# Exploring an antibody interface with a DUF1858 protein

The starting design is an antibody Fv set against a DUF1858 domain-containing protein from a Candidatus Bathyarchaeota archaeon.

Target: MSKEKITENTTLEEILKHPETSSVLVKHGIYCPTCPYARFEMAMLKISDVARSYGANLDVLLKELNEAVEKGQ

Starting design: VH: EVQLVQSGAEVKKPGASVKVSCKASGFSSKDRFTHWVRQRPGQGLEWIGWIDSSDDETMFDPKFQGKARITVDASISTAYLELSRLRSDDTAVYYCSRNSLLYWGQGTLVTVSS VL: AVVMTQTPLSLPVTLGQPASISCKSSQSLEHGRPPYHLNWFQQRPGQSPKRLIYLLSKLDSGVPDRFSGSGSGTDFTLKISRVEAEDLGVYYCWQSFNDLPTFGQGTKLEIK

Co-folded model of the target and the binder:
Amino acid sequence: MSKEKITENTTLEEILKHPETSSVLVKHGIYCPTCPYARFEMAMLKISDVARSYGANLDVLLKELNEAVEKGQ
Amino acid sequence: EVQLVQSGAEVKKPGASVKVSCKASGFSSKDRFTHWVRQRPGQGLEWIGWIDSSDDETMFDPKFQGKARITVDASISTAYLELSRLRSDDTAVYYCSRNSLLYWGQGTLVTVSS
Amino acid sequence: AVVMTQTPLSLPVTLGQPASISCKSSQSLEHGRPPYHLNWFQQRPGQSPKRLIYLLSKLDSGVPDRFSGSGSGTDFTLKISRVEAEDLGVYYCWQSFNDLPTFGQGTKLEIK
């Protein structure tokens, strides 16, 4: 999964490996890459849980994250 | 299904060392952090530290720095907690935990008595 | 290090009644970026700890919805809307803001 599509189960750590995702996250109110999460949390936190915590629309977020990764190749 | 199985209870004299093991099975390769937590008799939980199995990096609560050592043998999916210069107040149950403390081992009682 | 202070340390309850446990941090857990890195754990007598709540208010799988977590800044609360016998035990808050996590000292929930 990690170099493929971003899904609801993709971890925050995996997503942030793609620098182009940062602006998408901020647009949805998720203020990373300067997140205050501990290293061991970022490695396990699913984007679905993070989106719910920030009140972001998961379907829209996943679509835009995947679009950003494709464009950034 | 995930499982953490710890080594059996230990009885040690003051000044000795002890090494507790924690064997992990069923975990995703992405779940690479193992935590150790202490609970002294009748007292609360105390976080000791973690190890990242991908690079053997560790982090400790300052009160355990120099007292505790955490290692991992990735070939057998086993993490270890080693405590040195044991004192009677090191008597406790020691837990391993993974997935941001979602999964816990059964605990290992280490008793330090003269 | 962030010190987590729980009150009360012992909470006598009547089954079927609500219970509320407070956890206060020595520093604000707000770093300009919600949500809070605040978890709650339950430890029944003779058992390993069990995580109930993560990310302030999210229930772990299999945790009854009578449990809820809330709070902001330095003040956090675990609520049980209707205490059942299986809820008896010790409850711990835990912060993991930055890489130096700490537990609260625990609150023992026991029958009045």

All structures and binding outcomes here are computed, not measured. Antibody residues carry H: (heavy) or L: (light) and are numbered sequentially along each chain; target residues have no prefix.

The target's Phe40 nestles among H:Phe33, H:His35, H:Trp50, H:Ser100, L:Trp94, L:Ser96 and L:Pro101. Heavy-chain acids pair with Arg39, while the first light-chain loop lies over Pro36 and Tyr37. Each variant builds on the baseline, the best design so far.

## L:H37G

L:His37 rests against Pro36 and Tyr37 and hydrogen-bonds to Glu41. The L:H37G variant should bind more tightly than the starting design, the model predicts, and becomes the baseline.

Glycine hardly reaches Glu41, but L:Tyr36 now covers Pro36 and Tyr37, and L:Arg33 meets the target's Tyr54. Removing the ring may let this loop resettle.

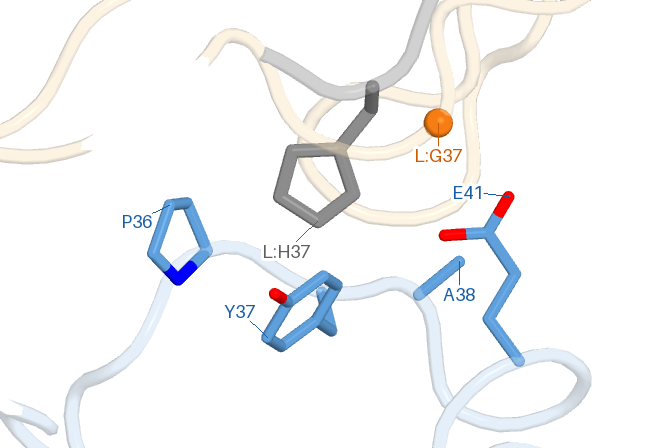
L:H37G near Pro36, Tyr37 and Glu41, with the old side chain gray, the new residue orange and the target blue. These views use one predicted model apiece and draw its polar contacts as dashes; the description keeps to bonds found in a majority of the models.

## L:N98D

L:Asn98 only grazes Pro36. The L:N98D variant shows essentially unchanged predicted binding, so the baseline stays. Aspartate brushes Pro36, Ala38 and Phe40, probably too lightly to matter here.

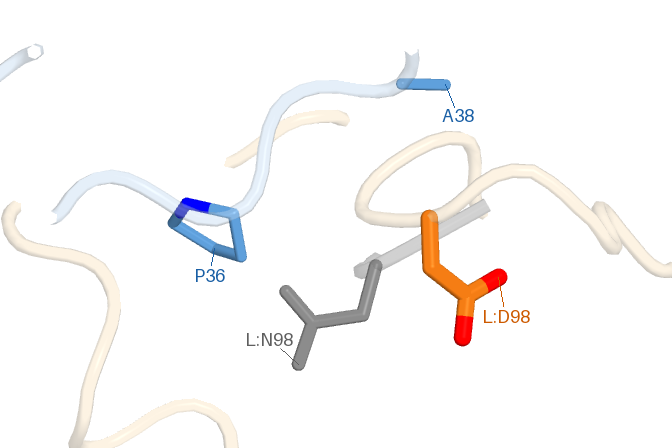
L:N98D beside Pro36 and Ala38.

## H:R32H, L:R33H and L:L55Y

H:Arg32 forms a salt bridge with Glu13, L:Arg33 touches Tyr54, and L:Leu55 contacts Tyr37, Leu45 and Asp49. Together, these substitutions are a predicted setback for binding.

The antibody shifts: H:His32 hydrogen-bonds to Glu13, L:His33 meets Tyr31, and L:Tyr55 misses Tyr37. Losing the charge pair may contribute.

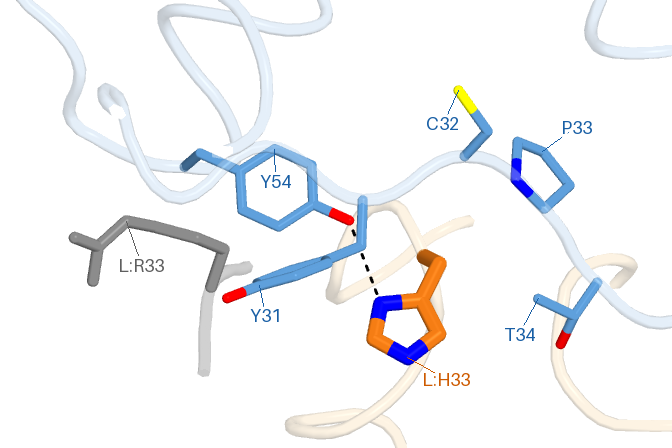
L:R33H near Tyr31 and Tyr54, with the old binder overlaid on the new pose.

## L:L55W and L:D99Q

L:Leu55 sits against Tyr37, Leu45 and Asp49; L:Asp99 touches Ala38 and holds Arg39 by a salt bridge and a backbone hydrogen bond. The model suggests that this pair of substitutions hinders recognition.

Glutamine bonds to the Tyr37 and Arg39 backbones, while tryptophan loses Tyr37. Heavy-chain contacts with Glu14 and Met44 also drop away, perhaps because larger side chains unsettle the fit.

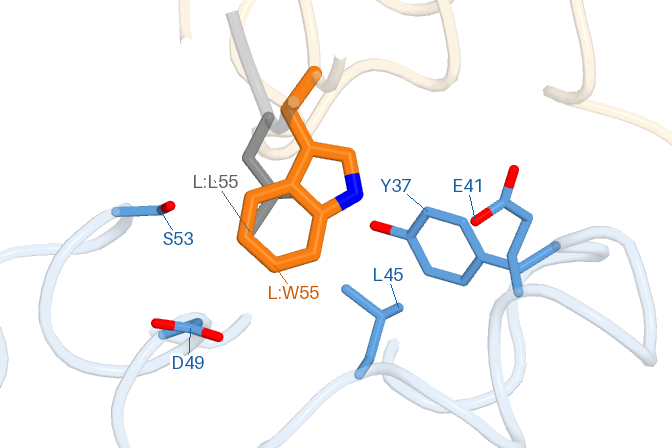
L:L55W among Tyr37, Leu45 and Asp49.

## H:R32W and H:S100L

H:Arg32 pairs with Glu13, and H:Ser100 hydrogen-bonds to the Phe40 backbone. Predicted binding strength for this variant is far lower than for the baseline.

No reliable pose emerges. Both substitutions trade a polar contact for hydrophobic bulk, a plausible cost, though their effects cannot be separated.

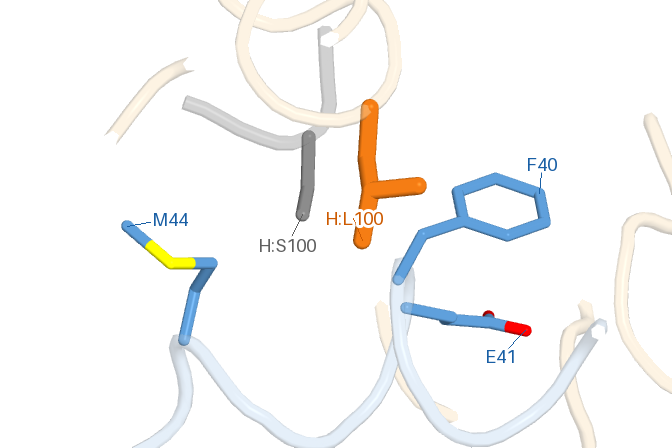
H:S100L near Phe40, Glu41 and Met44.

## H:R32H, L:G37H and L:L55R

H:Arg32 bridges to Glu13, L:Gly37 skims Glu41, and L:Leu55 touches Tyr37, Leu45 and Asp49. Relative to the baseline, these substitutions are predicted to disfavor complex formation.

In a shifted pose, H:His32 hydrogen-bonds to Glu13, and both new light-chain residues lean on Leu45. The salt bridges to Glu13 and Glu14 disappear, which may explain part of the decline.

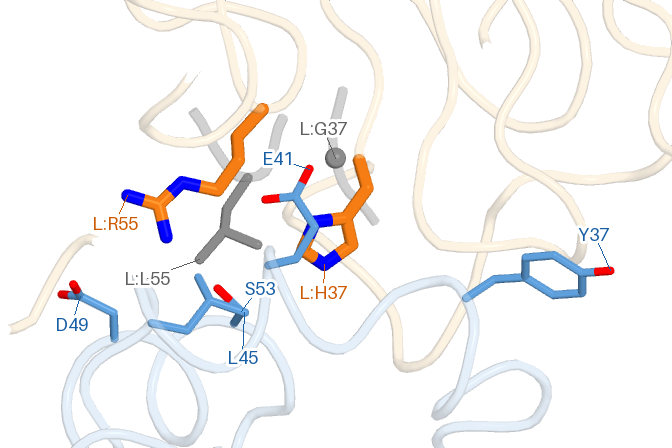
L:L55R and L:G37H around Tyr37, Glu41 and Leu45.

## H:F33A and L:L55W

H:Phe33 spans Arg39, Phe40 and Ala43, while L:Leu55 occupies the patch around Leu45. This variant is expected to bind much less tightly than the baseline.

The model cannot place it reliably. Alanine probably removes a wall of the Phe40 pocket, though tryptophan may share the blame.

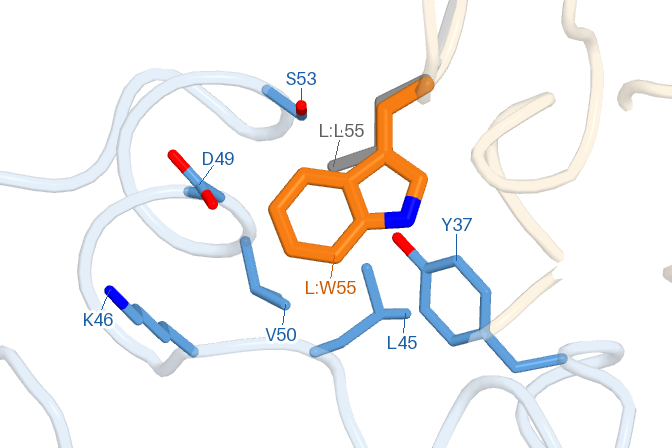
L:L55W near Tyr37, Leu45 and Asp49, with the variant overlaid on the earlier pose.

## L:P34H, L:Y36L and L:P101Y

L:Pro34 touches Ser53, L:Tyr36 covers Pro36 and Tyr37, and L:Pro101 meets Phe40. The variant shows reduced binding in the prediction.

Histidine adds a bond to the Ser53 backbone, both it and leucine reach Tyr54, and tyrosine adds Ala38. However, H:Trp50 loses Phe40, suggesting that the extra contacts come with a distorted pocket.

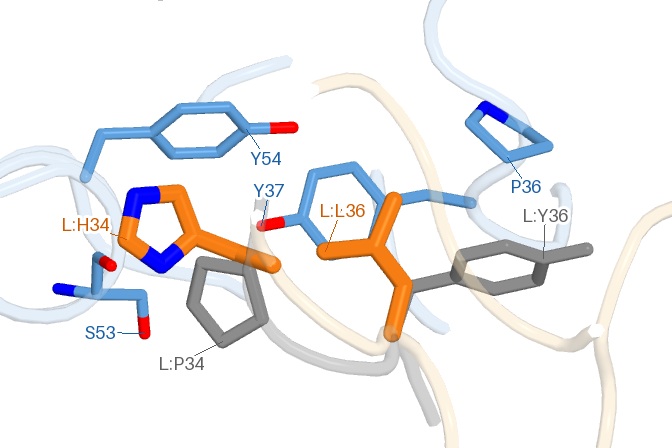
L:Y36L and L:P34H beside Pro36, Tyr37, Ser53 and Tyr54.

## H:R32L, H:F33I and L:P101G

H:Arg32 pairs with Glu13, while H:Phe33 and L:Pro101 flank Phe40. Introduced together, these substitutions are a large predicted setback for binding.

There is no dependable pose to inspect. Removing a salt bridge while trimming two pocket walls may leave too little support.

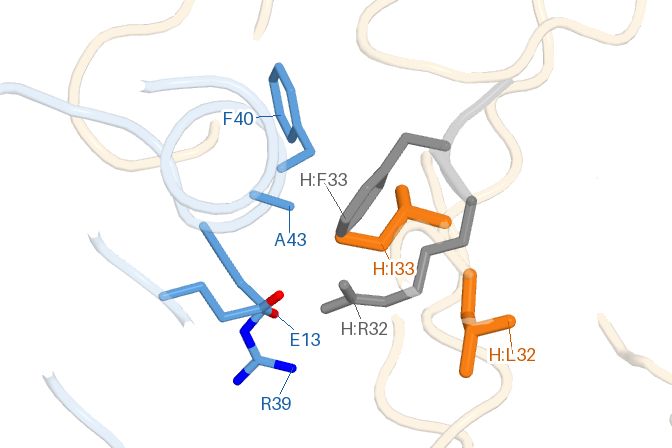
H:F33I and H:R32L near Glu13, Arg39 and Phe40.

## H:D31W

H:Asp31 lies against Met44. The model suggests that H:D31W hinders recognition of the target.

Tryptophan finds no lasting contact, and H:Lys30 loses its salt bridge to Glu14. Aromatic rings often suit methionine, but this one may be too large for the site.

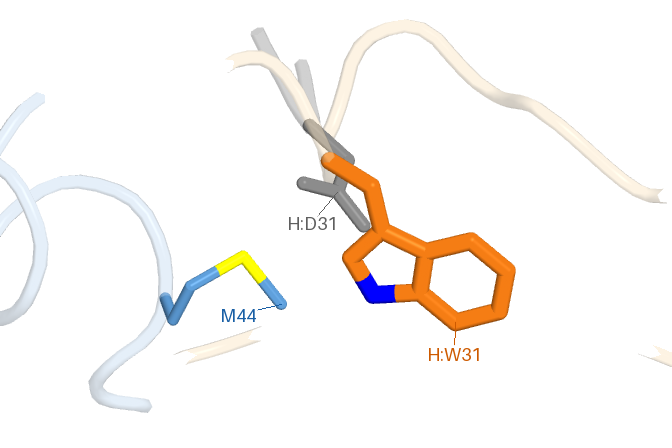
H:D31W with Met44.

## L:Y54N and L:D99S

The framework residue L:Tyr54 hydrogen-bonds to Asp49, and L:Asp99 holds Ala38 and Arg39. Computed binding strength seems level with the baseline, which is retained.

Neither replacement keeps a steady contact. The pose shifts and H:Asp52 pairs with Arg39, possibly compensating.

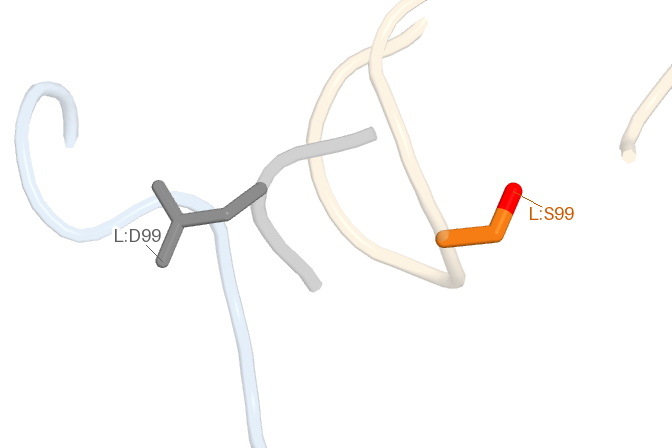
L:D99S, with the old binder overlaid on the new pose and no target residue close enough to draw.

## L:N39F and L:L55F

L:Asn39 lightly brushes Glu41; L:Leu55 contacts Tyr37, Leu45 and Asp49. Relative to the baseline, these substitutions strongly disfavor complex formation in the model.

Both rings reach Met44, and L:Phe55 keeps Leu45, but the antibody moves and H:Asp31 loses Met44. The added bulk probably forces a poorer fit.

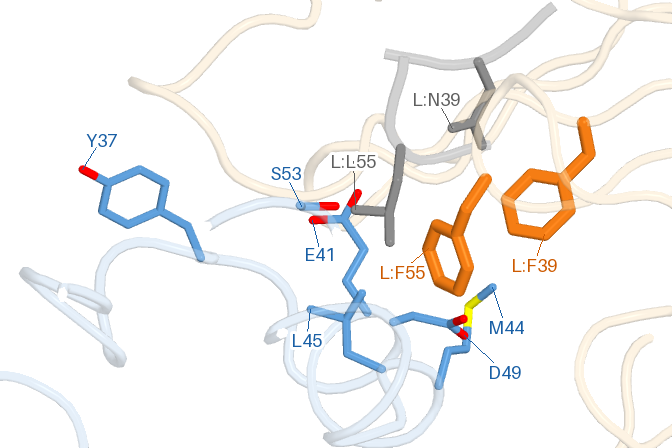
L:L55F and L:N39F near Glu41, Met44 and Leu45.

## L:S57F and L:K58I

L:Ser57 has no consistent contact, while L:Lys58 touches Asp49 and sits near the similarly charged Arg52. This variant is predicted to bind more tightly, and both substitutions join the baseline.

Phenylalanine lies against Arg52 and Ser53, and isoleucine against Asp49 and Arg52. Added packing, relief of charge repulsion or both could explain the gain.

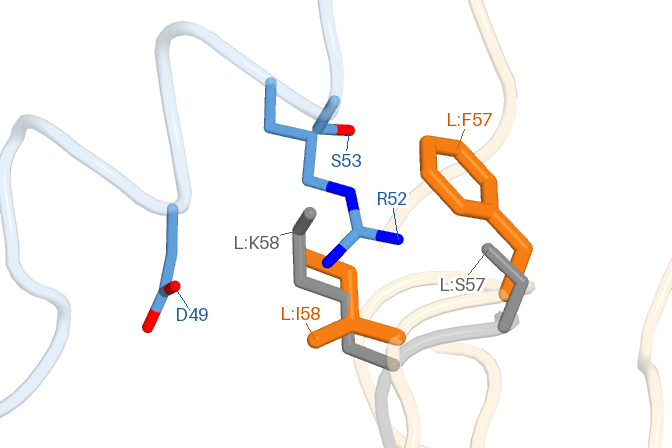
L:K58I and L:S57F beside Asp49, Arg52 and Ser53.

## H:K30L, H:H35D and L:L55D

H:Lys30 pairs with Glu14, H:His35 lines the Phe40 pocket, and L:Leu55 meets Tyr37, Leu45 and Asp49. The variant shows sharply reduced predicted binding.

Its placement is uncertain. One aspartate would face a nonpolar ring and the other a fellow acid, both likely penalties on top of the lost salt bridge.

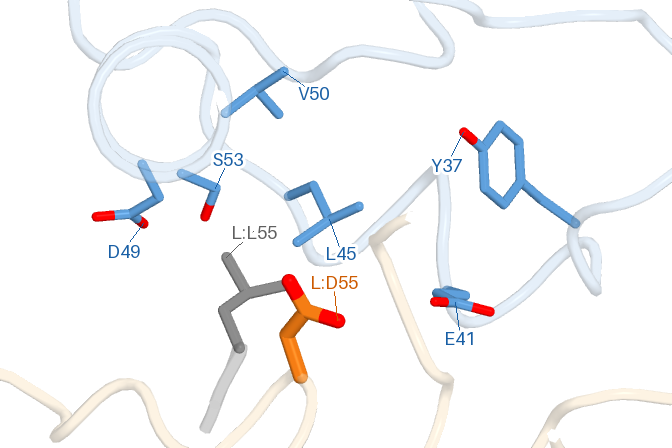
L:L55D among Tyr37, Leu45 and Asp49.

## L:F97L and L:N98D

L:Phe97 rests on Pro36, and L:Asn98 now makes no steady contact. Together, these substitutions are a neutral change for modelled binding and are not kept.

Leucine only grazes Pro36, and aspartate finds no partner, suggesting that the ring contributes little.

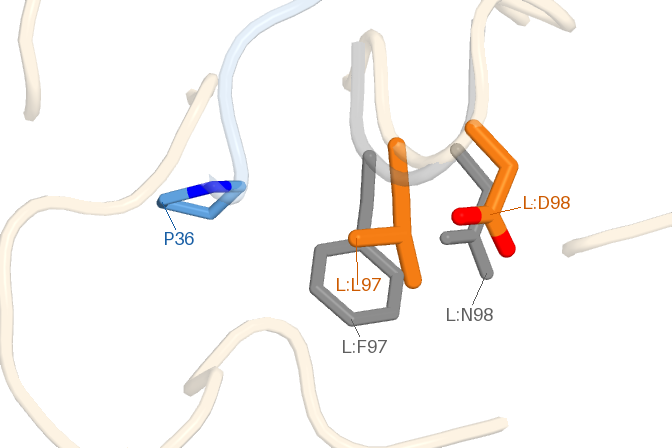
L:F97L and L:N98D near Pro36.

## H:S53L, L:G37H and L:N98D

H:Ser53 and L:Asn98 lack steady contacts, and L:Gly37 scarcely reaches Glu41. The model suggests that this combination enhances recognition, making it the baseline.

The restored L:His37 hydrogen-bonds to Glu41, L:Asp98 brushes the loop around Tyr37, and H:Leu53 has no lasting contact. L:His31 gains Cys35 and Tyr37 as L:Tyr36 lets go. Since removing L:His37 was favorable earlier, its value may depend on its surroundings; no single substitution can take the credit.

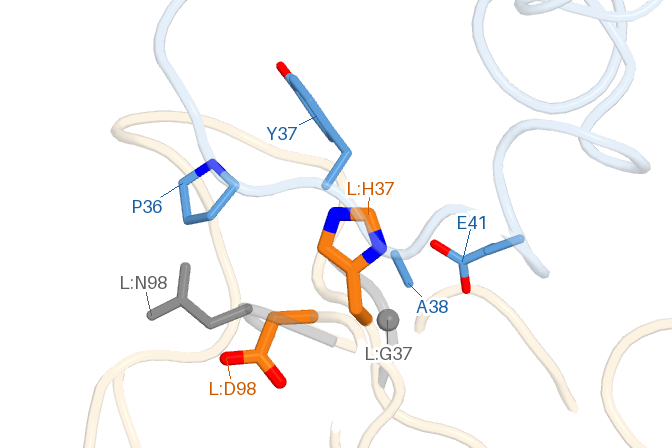
L:N98D and L:G37H around Pro36, Tyr37, Ala38 and Glu41.

## L:D99L

L:Asp99 engages both the charge and the backbone of Arg39. Predicted binding strength for L:D99L is far below the baseline.

Leucine settles on Tyr37 instead, H:Trp50 loses Arg39, and L:His31 loses Cys35 and Pro36. Serine was tolerated here in an earlier pair, so disruption by a greasy side chain may matter more than the missing charge.

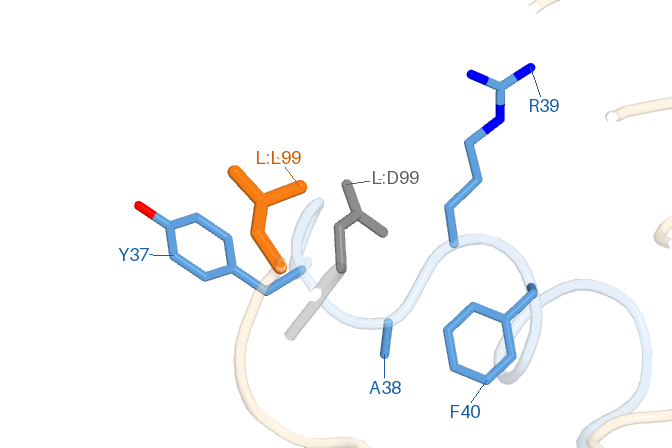
L:D99L beside Tyr37, Ala38 and Arg39.

## H:N99L

H:Asn99 sits against Met44. Relative to the baseline, H:N99L is predicted to strongly disfavor complex formation.

Leucine still touches Met44, while contacts elsewhere lapse, including H:Ser100 with Phe40. These changes do not clearly explain so large a drop.

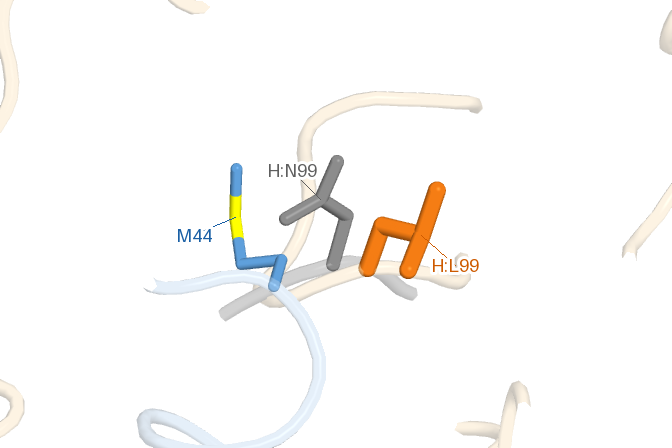
H:N99L with Met44.

## The resulting design

The overall best design is: VH: EVQLVQSGAEVKKPGASVKVSCKASGFSSKDRFTHWVRQRPGQGLEWIGWIDLSDDETMFDPKFQGKARITVDASISTAYLELSRLRSDDTAVYYCSRNSLLYWGQGTLVTVSS VL: AVVMTQTPLSLPVTLGQPASISCKSSQSLEHGRPPYHLNWFQQRPGQSPKRLIYLLFILDSGVPDRFSGSGSGTDFTLKISRVEAEDLGVYYCWQSFDDLPTFGQGTKLEIK

It carries H:S53L, L:S57F, L:K58I and L:N98D, with L:His37 restored. Its predicted binding is far better than the starting design's, although confidence in the modelled interface is only moderate.

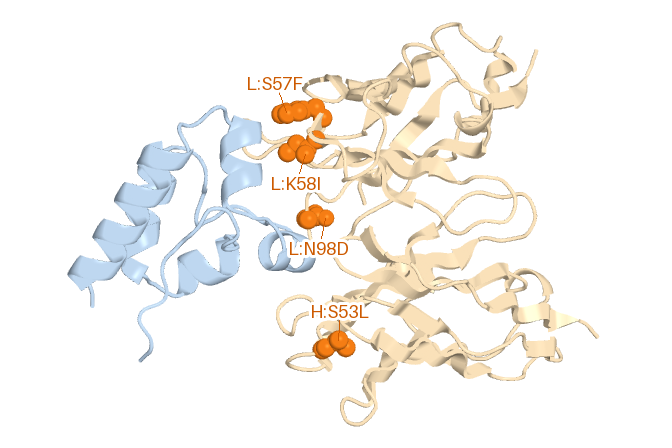
The whole complex, with the target pale blue, the binder pale orange and side chains that differ from the start as orange spheres.

## What this target wants

The predictions favor an intact pocket around Phe40, walled by H:Phe33, H:His35, H:Trp50 and L:Trp94, with compact H:Ser100, L:Ser96 and L:Pro101. Around it, they favor keeping positive H:Lys30 and H:Arg32 opposite Glu14 and Glu13, a small polar residue such as L:Asp99 by Arg39, and polar H:Asp31 and H:Asn99 beside Met44. L:His37 can serve Glu41, depending on context.

Hydrophobic side chains appear most welcome at L:Phe57 and L:Ile58, tested together, against the helix bearing Asp49, Arg52 and Ser53. Nearby, L:Leu55 looks best left alone: every aromatic or charged replacement fares worse, though always alongside other substitutions. The clearest things to avoid, each tested singly, are tryptophan in place of H:Asp31 and leucine in place of H:Asn99 or L:Asp99.